Lecture notes: a small binder against a YwqK family antitoxin

Target, the toxin-antitoxin system YwqK family antitoxin from Acinetobacter qingfengensis (possibly one domain of it): MVTGCSSTPPTSSTVAPAQPQPSENQTQITTTQPIIAYYDLESNYSATPVKGGFYRILLGRDHQGRFLAQDFFTDSKQKQTDPFWLDTITGFYDFGTDHIDSFIQSYYKNGKLHFKGTYKNGEIVGLYQMFYPSGQKALDWTETDQKIHAIYYYPSGKKAAETLYLNDKMLTNQYWDHNGKIIKDDTLGEQIIEQINTQTKIGQ
Starting binder, a minibinder of 83 residues: MKRKLLIFRNEDGVVHYIVDEDDEELIEKLFKKYGSNLLLEIELSRDEMRKMLKVIYKKKHPDLSDEEIDKMVEEKLDKLFGN

The site on the target combines a short helical stretch (Ile89, Thr90, Tyr93), strand residues (Ile36, Tyr38, Asn44, Tyr45, Leu58, Arg61, Phe67) and loop residues (Pro34, Ile35, Ala47, Thr48, Pro49, Asp94). It is largely greasy and aromatic, with polar groups at its edges. The starting binder meets it with three strands and its second helix. Leu5, Ile7, Leu40, Ile42 and Leu44 supply hydrophobic contacts, His16 reaches the target's Tyr45 and Tyr93, and Met52 and Val55 come from the helix. All structures and outcomes below are computed; no change in binding has been measured. Each candidate is compared with the parent sequence, meaning the best design so far.

1. Carrying H16N and D20P, the binder is predicted to bind better than the parent sequence, so both mutations are kept. Residue 16 is on strand 2. His16 hydrogen-bonds to the target's Tyr45 and Tyr93 and to the backbone of Ile36, and it also packs against both tyrosines. Asn16 keeps only the two tyrosine bonds. Residue 20, in a loop, has no steady target contact before or after. Elsewhere, the binder's Arg9 gains a bond to the backbone of Ile35. Asn is smaller than His but still polar, which may be enough for this spot; the two mutations' shares cannot be separated.

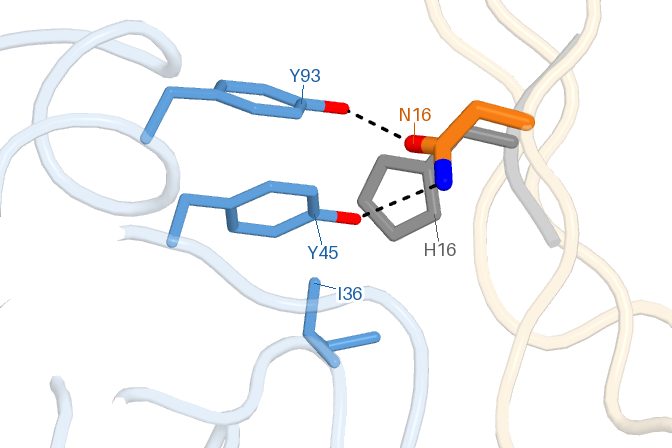
H16N in close-up, with the old side chain gray, the new one orange and target residues Ile36, Tyr45 and Tyr93 blue. Dashes in these pictures mark polar contacts in a single prediction; the text follows the consensus of the predictions, so the two can differ.

2. Introducing R9F and M52Y into the binder is predicted to decrease its affinity for the target by a large margin, and the parent sequence stays as it was. Arg9, on strand 1, hydrogen-bonds to Tyr38 and to the backbone of Ile35. Met52, on helix 2, packs against Tyr93. The model places neither new side chain reliably, so their contacts cannot be read. Phe has no polar side-chain group to replace Arg9's hydrogen bonds, which is one likely cost, though the blame may be shared.

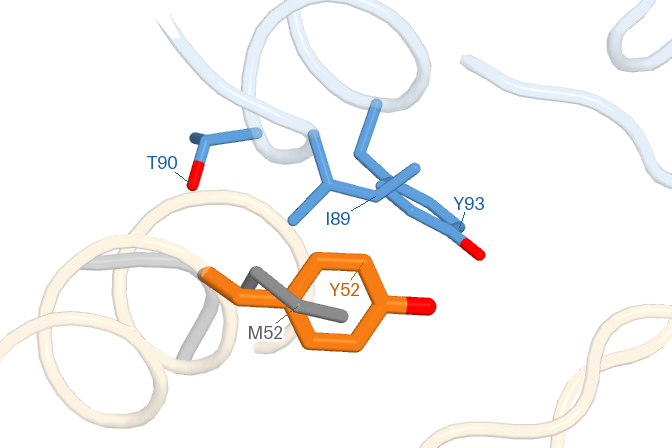
M52Y laid onto the earlier design's pose, with target residues Ile89, Thr90 and Tyr93.

3. Relative to the parent sequence, N10D and K79I are not predicted to alter the association with the target appreciably, and they are not carried forward. Residue 10 is in a loop and residue 79 on helix 3. Neither has a steady target contact, before or after. N10D adds a negative charge and K79I removes a positive one, but with no partner nearby, little change is a reasonable result.

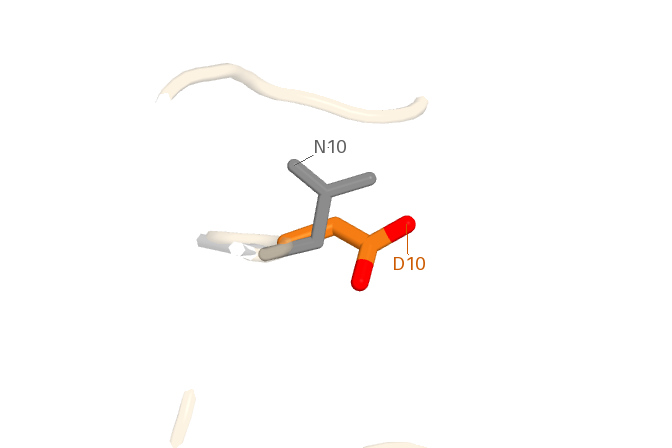
N10D in close-up, where no target residue is close enough to be drawn.

4. Assuming the binder acquires M49L, the complex with the target is expected to be more stable, and the mutation joins the parent sequence. Residue 49 is on helix 2 and has no steady contact with the target as Met or as Leu. The one change at the interface is indirect: the binder's Leu44, on strand 3, now packs against Ile89. That may contribute, but the contacts do not show how residue 49 brings it about.

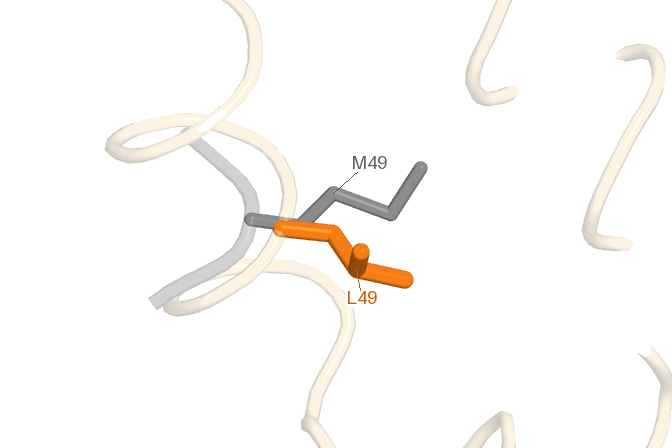
M49L in close-up, where no target residue is close enough to be drawn.

5. The interaction between the target and the variant with D12Q and V55W is predicted to suffer, so the parent sequence is unchanged. Asp12, in a loop, lightly touches Tyr38, Thr48 and Pro49; Gln12 touches Ala47, Thr48 and Pro49 just as lightly. On helix 2, both Val55 and Trp55 pack against Thr90 and Asp94. The contacts therefore do not explain the loss. Trp is much larger than Val, and accommodating it may carry a cost, but D12Q cannot be ruled out as a contributor.

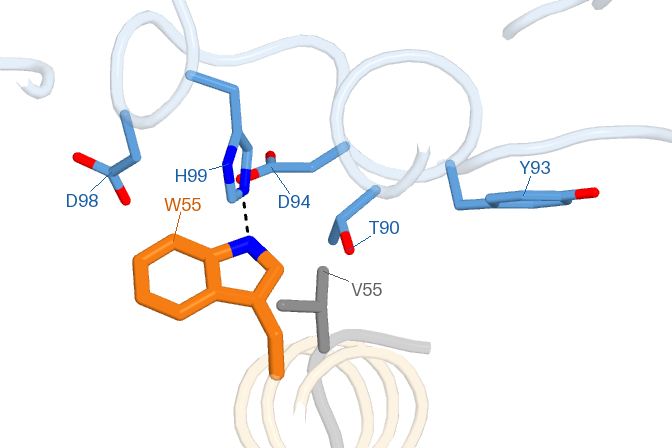
V55W in close-up, with target residues Thr90, Tyr93, Asp94, Asp98 and His99.

6. What M52A produces, where the target is concerned, is predicted to be far weaker binding, and the mutation is dropped. This candidate tests residue 52 alone. Met52 packs against the aromatic side chain of Tyr93, whereas Ala52 makes only a slight contact with Thr90. Ile7 gains packing against Ile36, but this does not make up the difference. The likely reason is size: Ala is too short to replace the hydrophobic surface that Met offers to Tyr93.

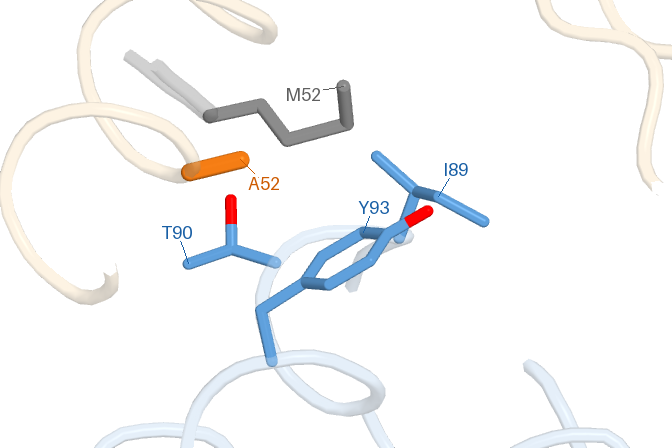
M52A in close-up, with target residues Ile89, Thr90 and Tyr93.

7. Carrying V14Y, the binder is predicted to bind far worse than the parent sequence, which remains in place. Val14 is on strand 2, where its backbone pairs with that of the target's Ala47 and its side chain packs against the same residue. With Tyr14 the model gives no dependable placement, so the fate of those contacts is uncertain. Tyr is much bulkier than Val, and a snug position beside Ala47 may have no room for it.

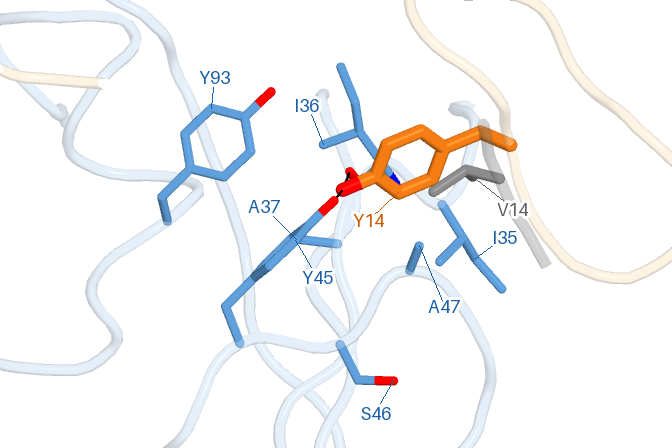
V14Y in close-up, with target residues Ile35, Ile36, Ala37, Tyr45, Ser46, Ala47 and Tyr93.

8. Introducing R9K and L40Q into the binder is predicted to decrease its affinity for the target sharply, and neither mutation is kept. Arg9 bonds to Tyr38 and to the backbone of Ile35; Lys9 keeps the positive charge but has no steady target contact. Leu40, on strand 3, packs against Phe67, while Gln40 only grazes Ile36, Leu58, Arg61 and Phe67. A polar side chain is a poor match for this greasy surface, though the lost Arg9 bonds may matter as well.

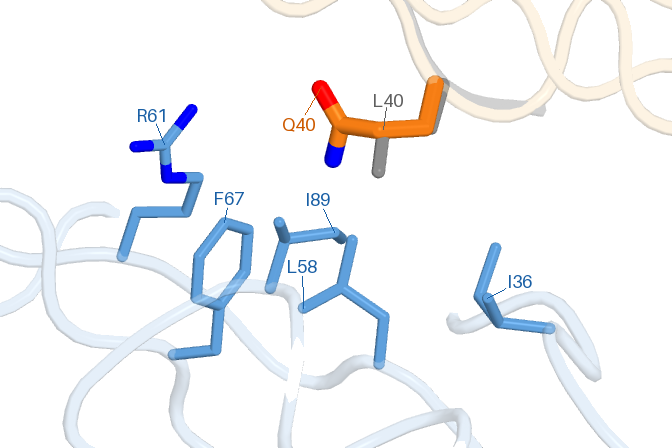
L40Q in close-up, with target residues Ile36, Leu58, Arg61, Phe67 and Ile89.

9. Relative to the parent sequence, I7M and L39M are predicted to weaken the association with the target, and the parent sequence stands. On strand 1, Ile7 touches Ile36 and Tyr93 lightly, while Met7 packs against Ile36 and Phe92. On strand 3, Leu39 packs against Pro34 and Ile36; Met39 keeps Pro34, and its backbone now bonds with Thr30. Against these gains, Val14 stops packing against Ala47, Asn16 loses its bond to Tyr45, and Val55 no longer packs against Asp94. Those losses may outweigh the new contacts, and the two mutations cannot be told apart.

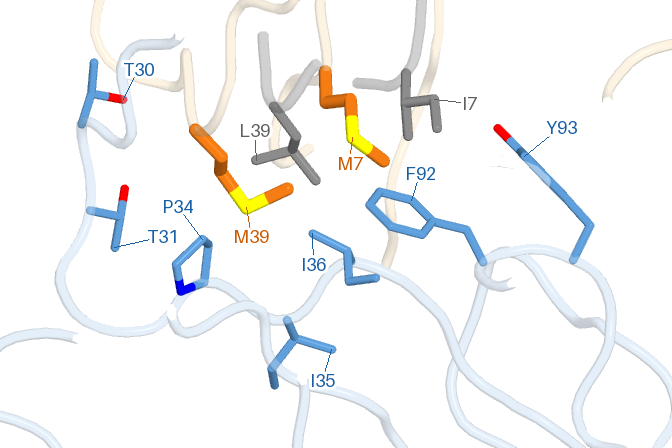
L39M and I7M in close-up, with target residues Thr30, Thr31, Pro34, Ile35, Ile36, Phe92 and Tyr93.

10. Assuming the binder acquires N16I and M52L, the complex with the target is expected to be far less stable, so both are set aside. Asn16 bonds to Tyr45 and Tyr93 and packs against Tyr93, but Ile16 makes only a weak contact with Tyr45. Met52 packs against Tyr93, and Leu52 turns to Thr90 instead. Val55 and Lys59 pick up packing against Tyr93, while Leu5 and Leu44 both lose Ile89. Ile cannot form side-chain hydrogen bonds, a probable part of the cost.

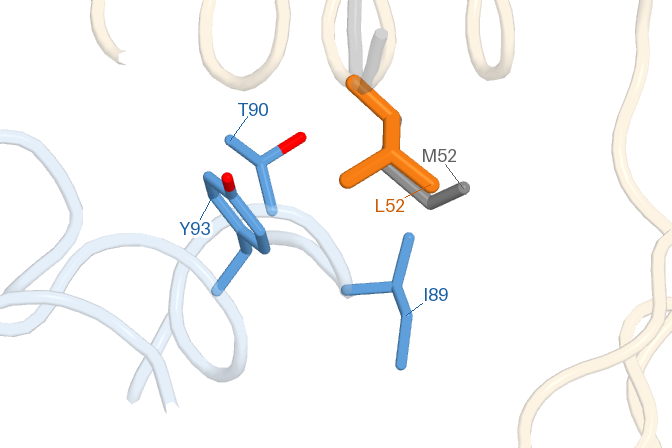
M52L in close-up, with target residues Ile89, Thr90 and Tyr93.

11. The interaction between the target and the V55L variant is predicted to suffer, and Val55 is retained. Val55 packs against Thr90 and Asp94; Leu55 keeps only Asp94. The binder also shifts in its pose, with Met52 gaining Thr90 and Leu44 losing Ile89. Leu is only modestly larger than Val, yet even that extra bulk may disturb the fit here.

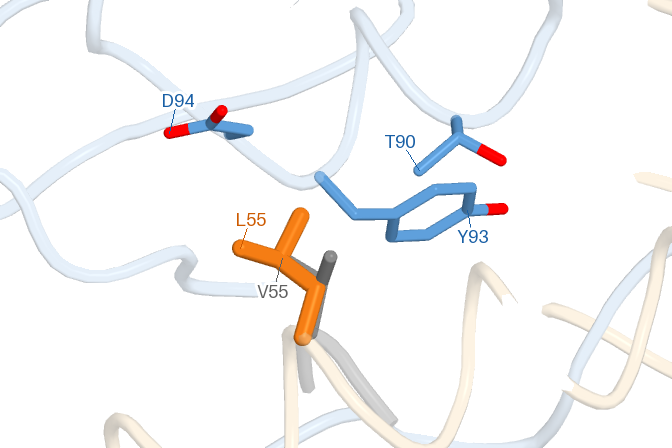
V55L with the old binder laid onto the new pose, and target residues Thr90, Tyr93 and Asp94.

12. What L40F together with M52L produces, where the target is concerned, is predicted to be far weaker binding, and the parent sequence holds. Leu40 packs against Phe67, but Phe40 moves to Phe92. Leu52 still packs against Tyr93, as Met52 does, and Val55 joins it there. The pose shifts as well. Phe is larger than Leu and may not fit the space beside Phe67, but the pairing leaves each mutation's share open.

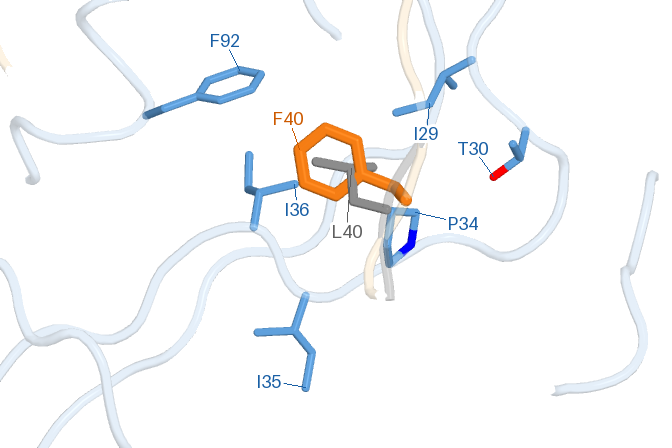
L40F with the old binder laid onto the new pose, and target residues Ile29, Thr30, Pro34, Ile35, Ile36 and Phe92.

13. Carrying L40W, the binder is predicted to bind far worse than the parent sequence, and the mutation is not adopted. Here residue 40 changes alone. Leu40's packing against Phe67 gives way to packing of Trp40 against Leu58 and Arg61, and the pose shifts. Ile7 gains Phe92, Asp12 gains Pro49, and the backbone of Met52 bonds to Thr90. These additions do not rescue the candidate; Trp's bulk is probably too great for Leu40's place.

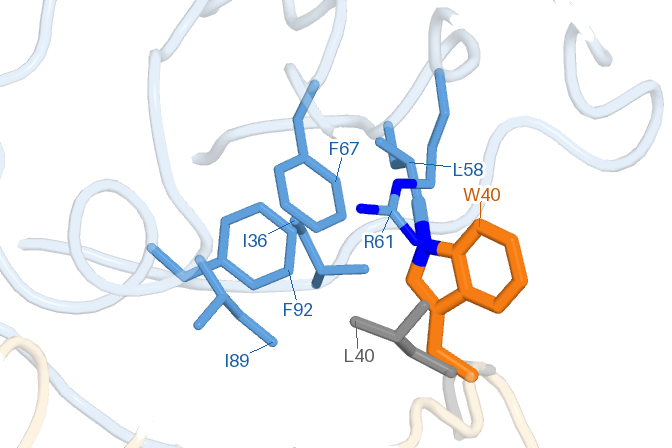
L40W in close-up, with target residues Ile36, Leu58, Arg61, Phe67, Ile89 and Phe92.

14. Introducing E43S and K59A into the binder is predicted to increase its affinity for the target, and both enter the parent sequence. Residue 43, on strand 3, has no steady target contact in either form. On helix 2, Lys59 forms a salt bridge with Asp94, while Ala59 only brushes Asn44. Val55 gains packing against Tyr93. Losing a salt bridge would ordinarily look like a cost, so the contacts do not fully explain the gain, nor do they divide it between the mutations.

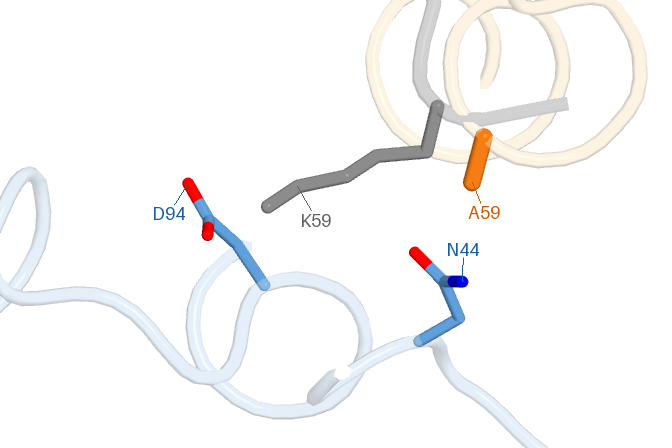
K59A in close-up, with target residues Asn44 and Asp94.

15. Relative to the parent sequence, D12N is not predicted to alter the association with the target noticeably, and Asp12 stays. Both side chains lightly touch Thr48 and Pro49 from their loop. The mutation removes a negative charge while keeping a similar size, and the charge seems to have no important partner here.

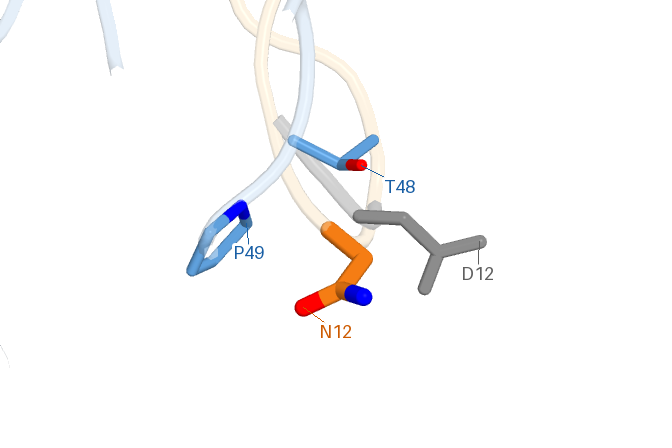
D12N in close-up, with target residues Thr48 and Pro49.

16. Assuming the binder acquires L39Y and M52V, the complex with the target is expected to be less stable, and neither is carried forward. Leu39 packs against Pro34 and Ile36; Tyr39 instead packs against Gln28 and pairs with its backbone. Val52 keeps Tyr93 and adds Thr90. As the pose shifts, Leu5 and Ile7 gain Phe92, but Arg9 loses both its bonds and Ile42 loses Phe67. The lost Arg9 bonds are a plausible cost, with the two mutations' effects still entangled.

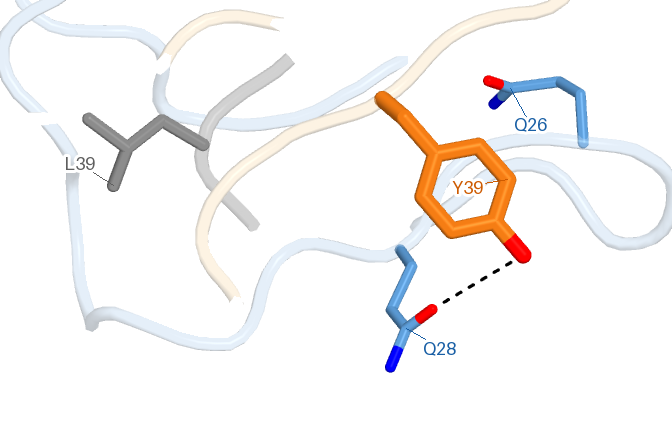
L39Y with the old binder laid onto the new pose, and target residues Gln26 and Gln28.

The overall best is therefore the candidate from paragraph 14, which carries H16N, D20P, E43S, M49L and K59A and is predicted to bind far better than the starting binder.

Final binder: MKRKLLIFRNEDGVVNYIVPEDDEELIEKLFKKYGSNLLLEISLSRDELRKMLKVIYKAKHPDLSDEEIDKMVEEKLDKLFGN

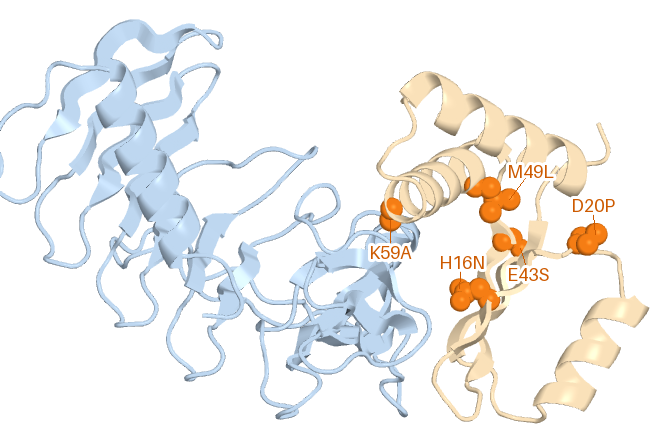
The whole final complex, with the target pale blue, the binder pale orange and the side chains that differ from the start shown as orange spheres.

What does this target want from a binder? The predictions favor a medium-sized, flexible hydrophobic residue at position 52, facing Tyr93. Met serves there; Ala alone is costly, and Tyr, Leu and Val appear only in weaker pairs. Position 40 favors Leu against Phe67: Trp alone is costly, and Phe and Gln also fare badly, though in company. Val suits position 14 beside Ala47 and position 55 near Thr90, Tyr93 and Asp94, where larger side chains are best avoided.

Polar groups matter at two places. Asn16 bonds to Tyr45 and Tyr93, and Arg9 to Tyr38 and the backbone of Ile35. Keeping both is advisable, although every test of these positions involved a second mutation. Leu39, against Pro34 and Ile36, is also worth keeping, with the same caution. Leu5, Ile42 and Leu44 complete the greasy surface but were never varied. Away from the main contacts, position 12 tolerates Asn, Leu49 is favored without a clear reason, and the Lys59 salt bridge appears dispensable, at least alongside E43S.